Designing a minibinder against an SMI1/KNR4 family protein from Megamonas funiformis

Target sequence: MWKYVKDLQDKNSVETFLQEHNIDLSDELIKQLKQNNGGRPSPNTIILKNGQEKVFQSLISYNEYDFVNIYDIYPLFEDSSLYPIGIDPAGNFICVEKNKSKKFIWLNHETGKQEEIINLNELDC

Starting binder, 93 residues: GYTIKKELTKQTSIWGGELRFYVTIQIKITDPNGTRKLYAVTYYSSENDPRSKLMVDGDDVNEEIEVEEEEDEDEVEEEVEEKADKLIERIAQ

The binder's strands lay across a site that included the target's P89–A90–G91 loop, a hydrophobic patch around V68 and I73, an exposed F67, the E53–V55 strand and the R40–N44 stretch. Every structure and outcome described here was computed, not measured. Each step made substitutions in the parent, the best binder so far, and was compared with it.

Step 1. Y22F changed a strand 2 ring resting on target A90 and G91, and K28R changed a lysine paired with target E53. The predicted effect was neutral, and the parent stayed. F22 covered the same residues and R28 kept the salt bridge, so the tyrosine hydroxyl seemed dispensable.

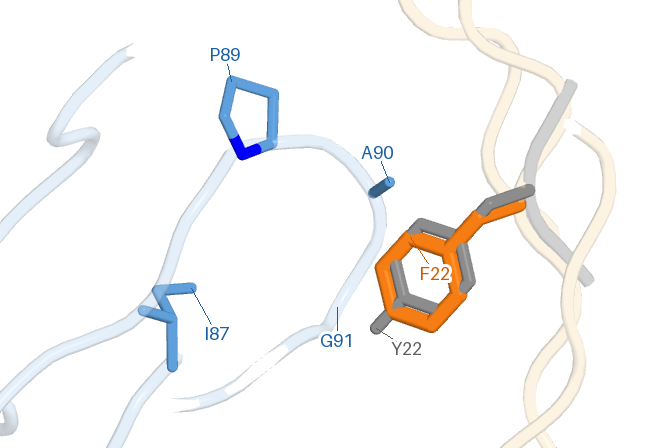
Y22F near target P89, A90 and G91, with the old side chain gray, the new one orange and target residues blue. In every panel, a dashed line is a polar contact in that particular model; the text counts only contacts that most of the models share.

Step 2. Y44Q replaced a strand 3 tyrosine lying against target F67. D57L replaced a strand 4 aspartate that formed a salt bridge with target R40, hydrogen-bonded to target Q57 and touched target P89. The predicted effect was positive, and both were carried forward. Q44 retained F67 and added hydrogen bonds to the target's Q57 and P89 backbone, while L57 nestled against target R40, Q57 and P89. Closer packing and new hydrogen bonds may have outweighed the lost salt bridge, though neither substitution was tested alone.

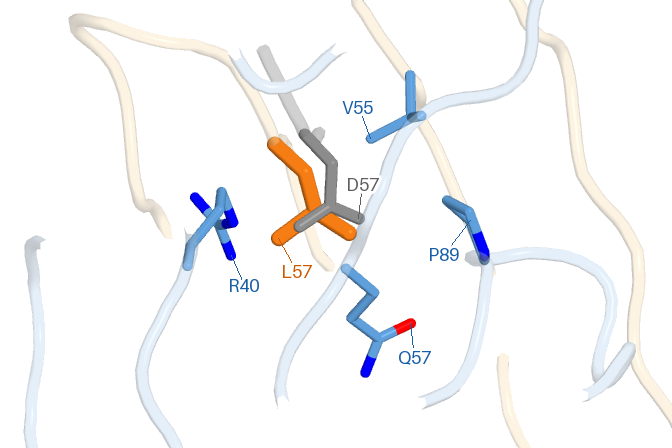
D57L among target R40, V55, Q57 and P89.

Step 3. Y22N removed the ring over target A90 and G91, while P50L altered a loop residue with no lasting target contact. The pair was neutral in the prediction and was dropped. N22 touched A90 and hydrogen-bonded to its backbone, perhaps compensating for the ring. L50 made no stable contact.

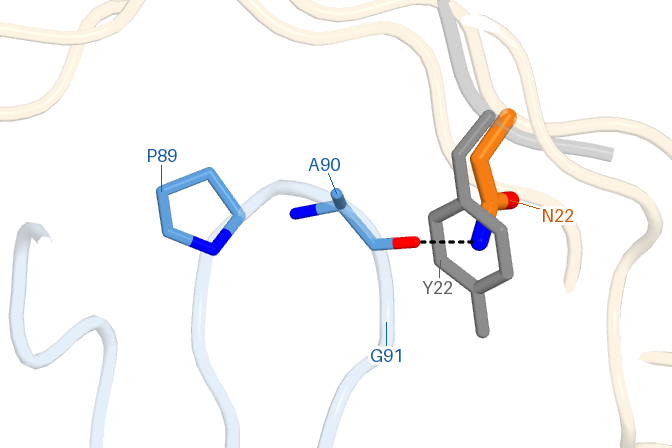
Y22N beside target P89, A90 and G91.

Step 4. Q11S shortened a strand 1 glutamine that hydrogen-bonded to target A90, N92 and N108 and touched E110. K28R again lengthened a partner of target E53. The predicted effect was neutral, leaving the parent in place. S11 kept only A90 and E110, but binder T12 and S13 gained contact with target H109, possibly offsetting the loss. R28 preserved its salt bridge.

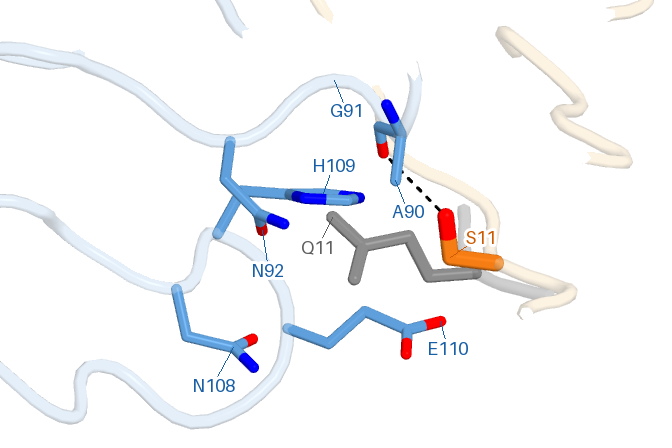
Q11S with target A90, N92, N108 and E110.

Step 5. W15H shrank the strand 1 tryptophan that covered target D72, I73 and L76. Q26Y replaced a strand 2 glutamine hydrogen-bonded to the backbone of target E53 and V55. The predicted effect was strongly negative, and both were discarded. H15 reached only I73, and Y26 leaned on target K54 and V55 without those hydrogen bonds. Lost hydrophobic burial, lost backbone recognition or both could have been responsible.

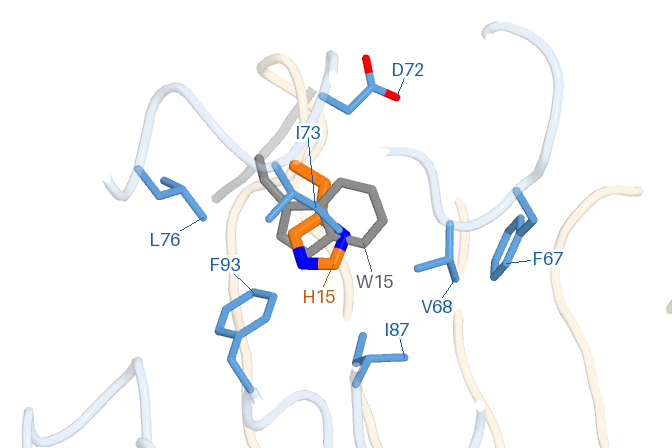
W15H near target V68, D72, I73 and L76.

Step 6. E7F and S13G changed strand 1 residues that only grazed target K54 and L76, respectively. With a neutral predicted effect, the parent stood. F7 found no stable partner and G13 just brushed target H109, suggesting that neither original side chain contributed much.

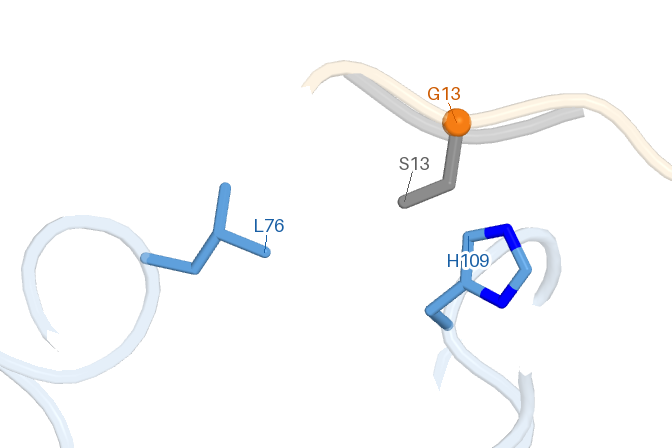
S13G near target L76 and H109.

Step 7. Q26K changed the glutamine bonded to the target's E53 and V55 backbone, and K53M changed a strand 4 lysine lying along target F67. The predicted effect was negative, so neither was kept. M53 still met F67. K26 held the E53 bond but lost V55 and brought a positive charge close to target K54, a plausible but unisolated cause.

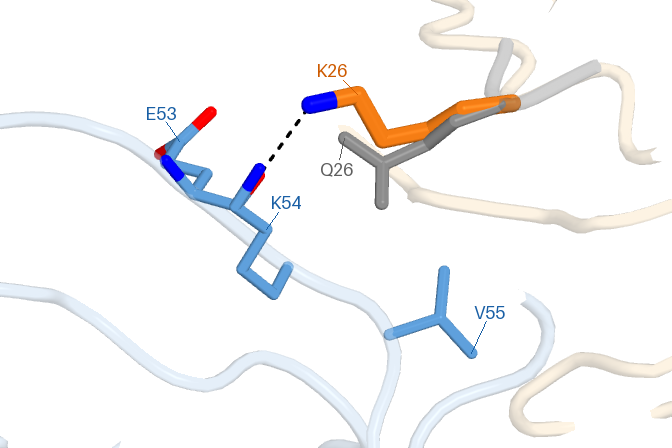
Q26K beside target E53, K54 and V55.

Step 8. I14V trimmed a strand 1 residue at the edge of target L76. D59Y replaced a loop aspartate that touched target P43 and hydrogen-bonded to target K3 and N44. The prediction showed a large negative effect, and the parent was retained. V14 remained marginal, whereas Y59 lost those bonds and only skimmed N44. The bulky ring probably could not fit where a short polar group had.

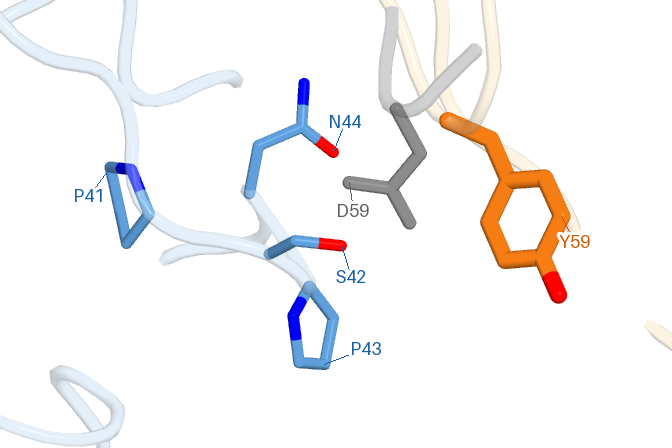
D59Y next to target S42, P43 and N44.

Step 9. Y22F again removed the hydroxyl from the ring over target A90 and G91. M55F replaced a strand 4 methionine in faint contact with target Q57 and F67. Here the predicted effect was positive, and the pair entered the parent. F22 kept its contacts, and F55 settled against F67. Binder W15 traded target L76 for V68 and I87, and binder R20 paired with target D72. Step 1 hinted that the new aromatic contact mattered more than Y22F, although that comparison involved a different parent and partner substitution.

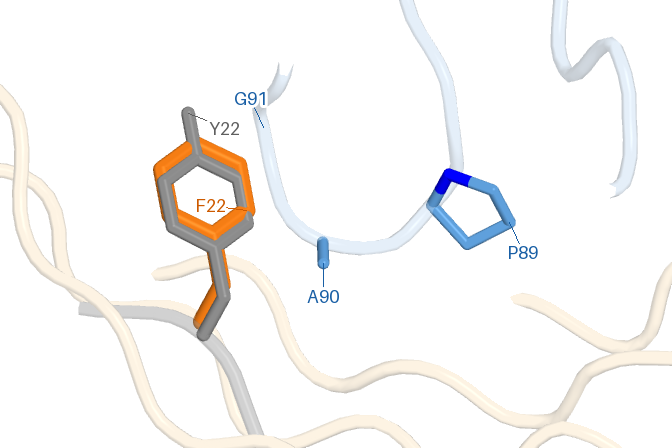
Y22F over target P89, A90 and G91.

Step 10. S13Q enlarged a serine on the fringe of target L76 and H109, and K53H replaced the lysine against target F67. The pair had a negative predicted effect and was set aside. H53 kept F67, and Q13 reached target G91, F93 and H109. However, binder Q11 and T12 lost hydrogen bonds to target N108 and E110, so the new contacts may have displaced existing ones.

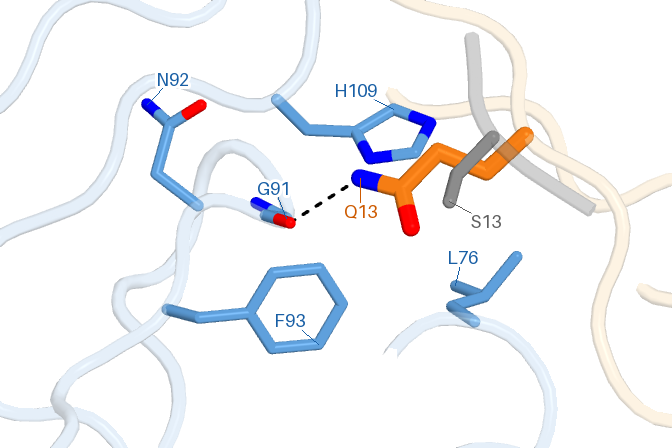
S13Q among target G91, F93 and H109.

Step 11. Q11S again shortened the glutamine bonded to target A90, N92 and N108, while L19E changed a strand 2 residue without a stable partner. The predicted effect was neutral, and the parent remained. S11 exchanged N92 and N108 for target H109, and E19 stayed unengaged. Binder T12 also lost its bonds to target E110, which cast doubt on that explanation for step 10.

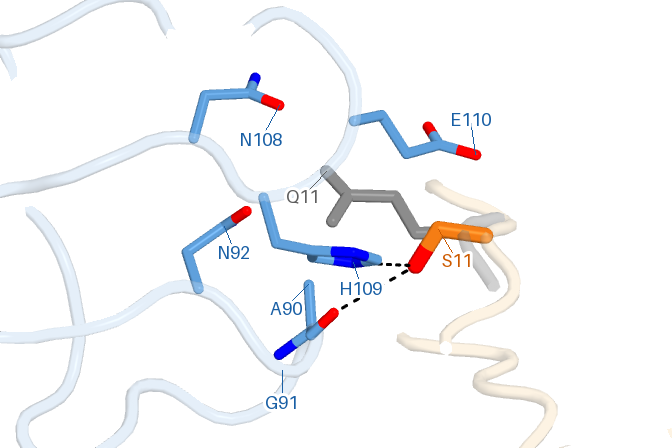
Q11S with target A90, N92, N108 and H109.

Step 12. R36Y replaced a strand 3 arginine paired with target E53, and S45E changed a loop serine just touching target F67. The predicted effect was negative, and neither was adopted. Y36 touched and hydrogen-bonded to E53 without a salt bridge. E45 had no lasting contact, and binder S46 lost F67. Either local change could have contributed.

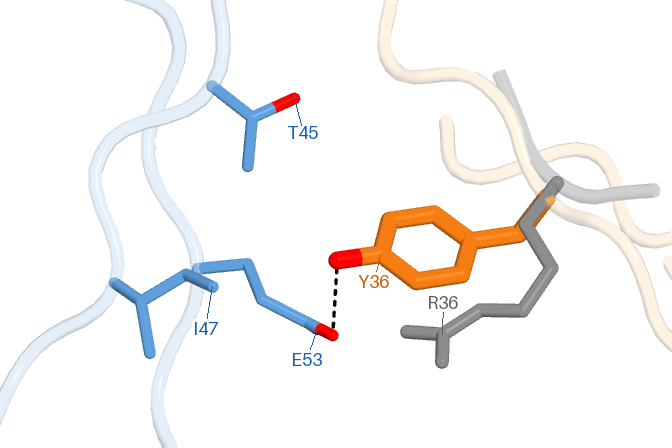
R36Y near target T45, I47 and E53.

Step 13. F22K replaced the ring on target A90 and G91, and R36Q replaced the arginine paired with target E53. A strongly negative predicted effect left the parent unchanged. Q36 lost contact, while K22 still lay on A90 and G91. Placing a charge against this uncharged surface may have been costly, since tyrosine, phenylalanine and asparagine had all been tolerated.

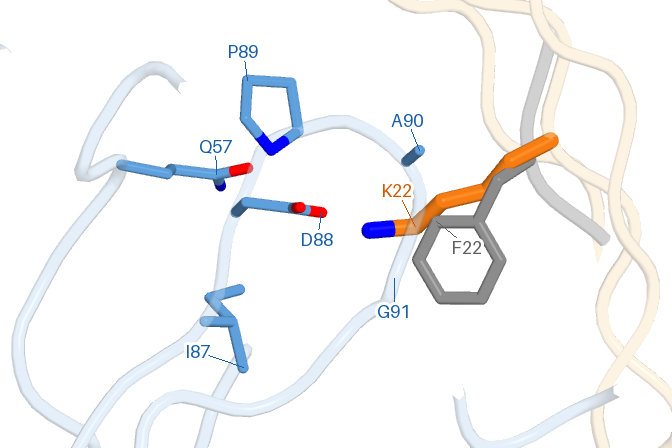
F22K near target D88, P89, A90 and G91.

Step 14. R20L changed the strand 2 arginine paired with target D72. T42V changed a strand 3 threonine hydrogen-bonded to the target's P89 backbone. The predicted effect was negative, so both were dropped. L20 only brushed target F67, V42 touched P89 without bonding, and binder Q44 lost its hydrogen bonds too. Valine matches threonine's shape but lacks its hydroxyl, which may have supported this network, though the lost salt bridge could also have counted.

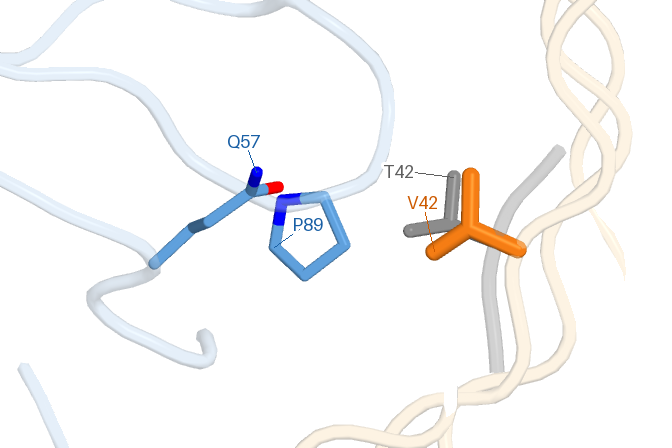
T42V beside target Q57 and P89.

Step 15. K28E and R36N replaced the basic residues that formed salt bridges with target E53. The predicted effect was neutral, and the parent was kept. E28 sat near the like-charged E53, and N36 hardly reached it. These salt bridges apparently contributed little, so the setbacks in steps 12 and 13 more likely came from S45E or tyrosine's bulk, and from F22K.

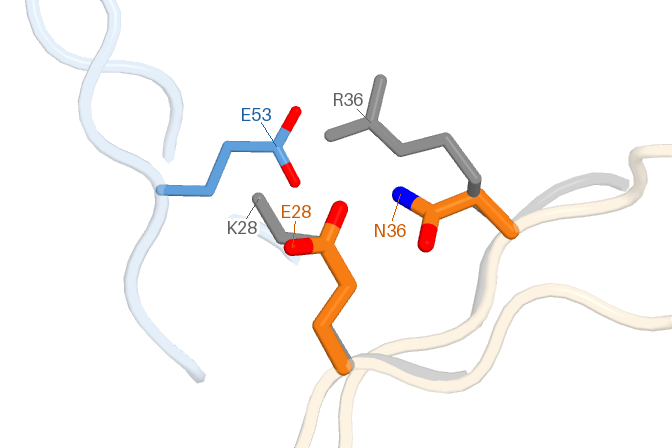
K28E and R36N around target E53.

Step 16. L57F enlarged the leucine against target R40, Q57 and P89. D59E lengthened the aspartate that met target K3, S42, P43 and N44. The pair's predicted effect was negative, and it was not retained. F57 kept the same neighbours, while E59 held S42 and N44 but lost K3 and P43. Together with step 8, this suggested that the binder's loop suited a short side chain, although crowding by F57 remained possible.

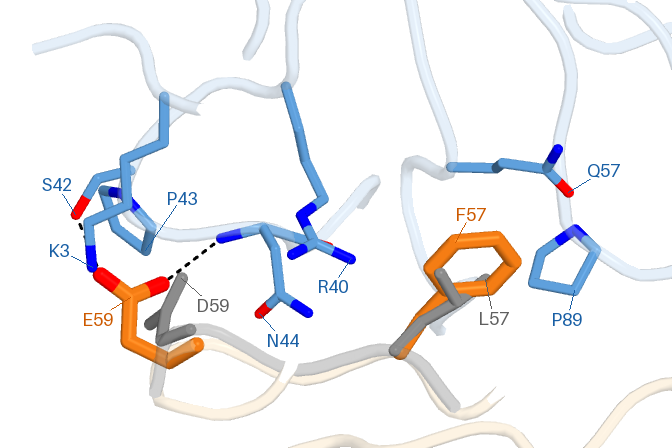
D59E and L57F with target K3, R40, S42, P43, N44, Q57 and P89.

The best design came from step 9 and carried Y22F, Y44Q, M55F and D57L. It was predicted to improve on the start, with a confidently modelled interface.

Final binder: GYTIKKELTKQTSIWGGELRFFVTIQIKITDPNGTRKLYAVTYQSSENDPRSKLFVLGDDVNEEIEVEEEEDEDEVEEEVEEKADKLIERIAQ

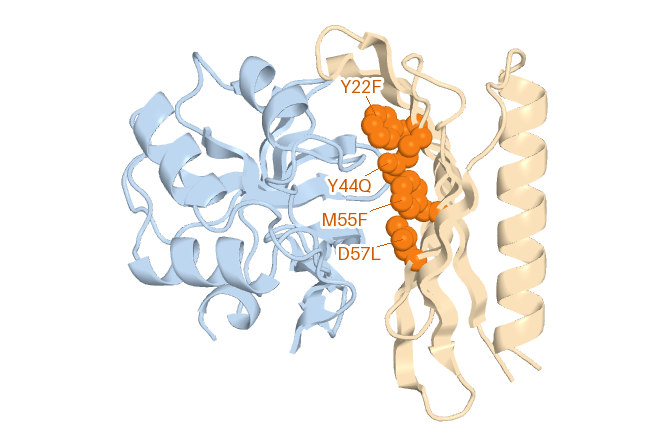
The whole final complex, with the target pale blue, the binder pale orange and side chains that differ from the start as orange spheres.

Because substitutions came in pairs, preferences at single positions remain inferences. For nonpolar contact, the predictions favor binder W15 on the target's V68, I73 and I87 patch, F55 against target F67, L57 beside target P89, and an uncharged residue at binder position 22 over target A90 and G91. For polar contact, they favor side chains that reach the target's backbone: binder Q26 at E53 and V55, binder T42 and Q44 at P89, and the short binder D59 at N44. They also lean toward keeping binder R20 opposite target D72, and binder K53, whose replacements both appeared in negative steps.

The predictions allow latitude at binder positions 7, 11, 19 and 50, and in the salt bridges to target E53. They weigh against shrinking binder W15, enlarging binder D59, placing lysine at binder positions 22 or 26, and removing the hydrogen bonds around target P89.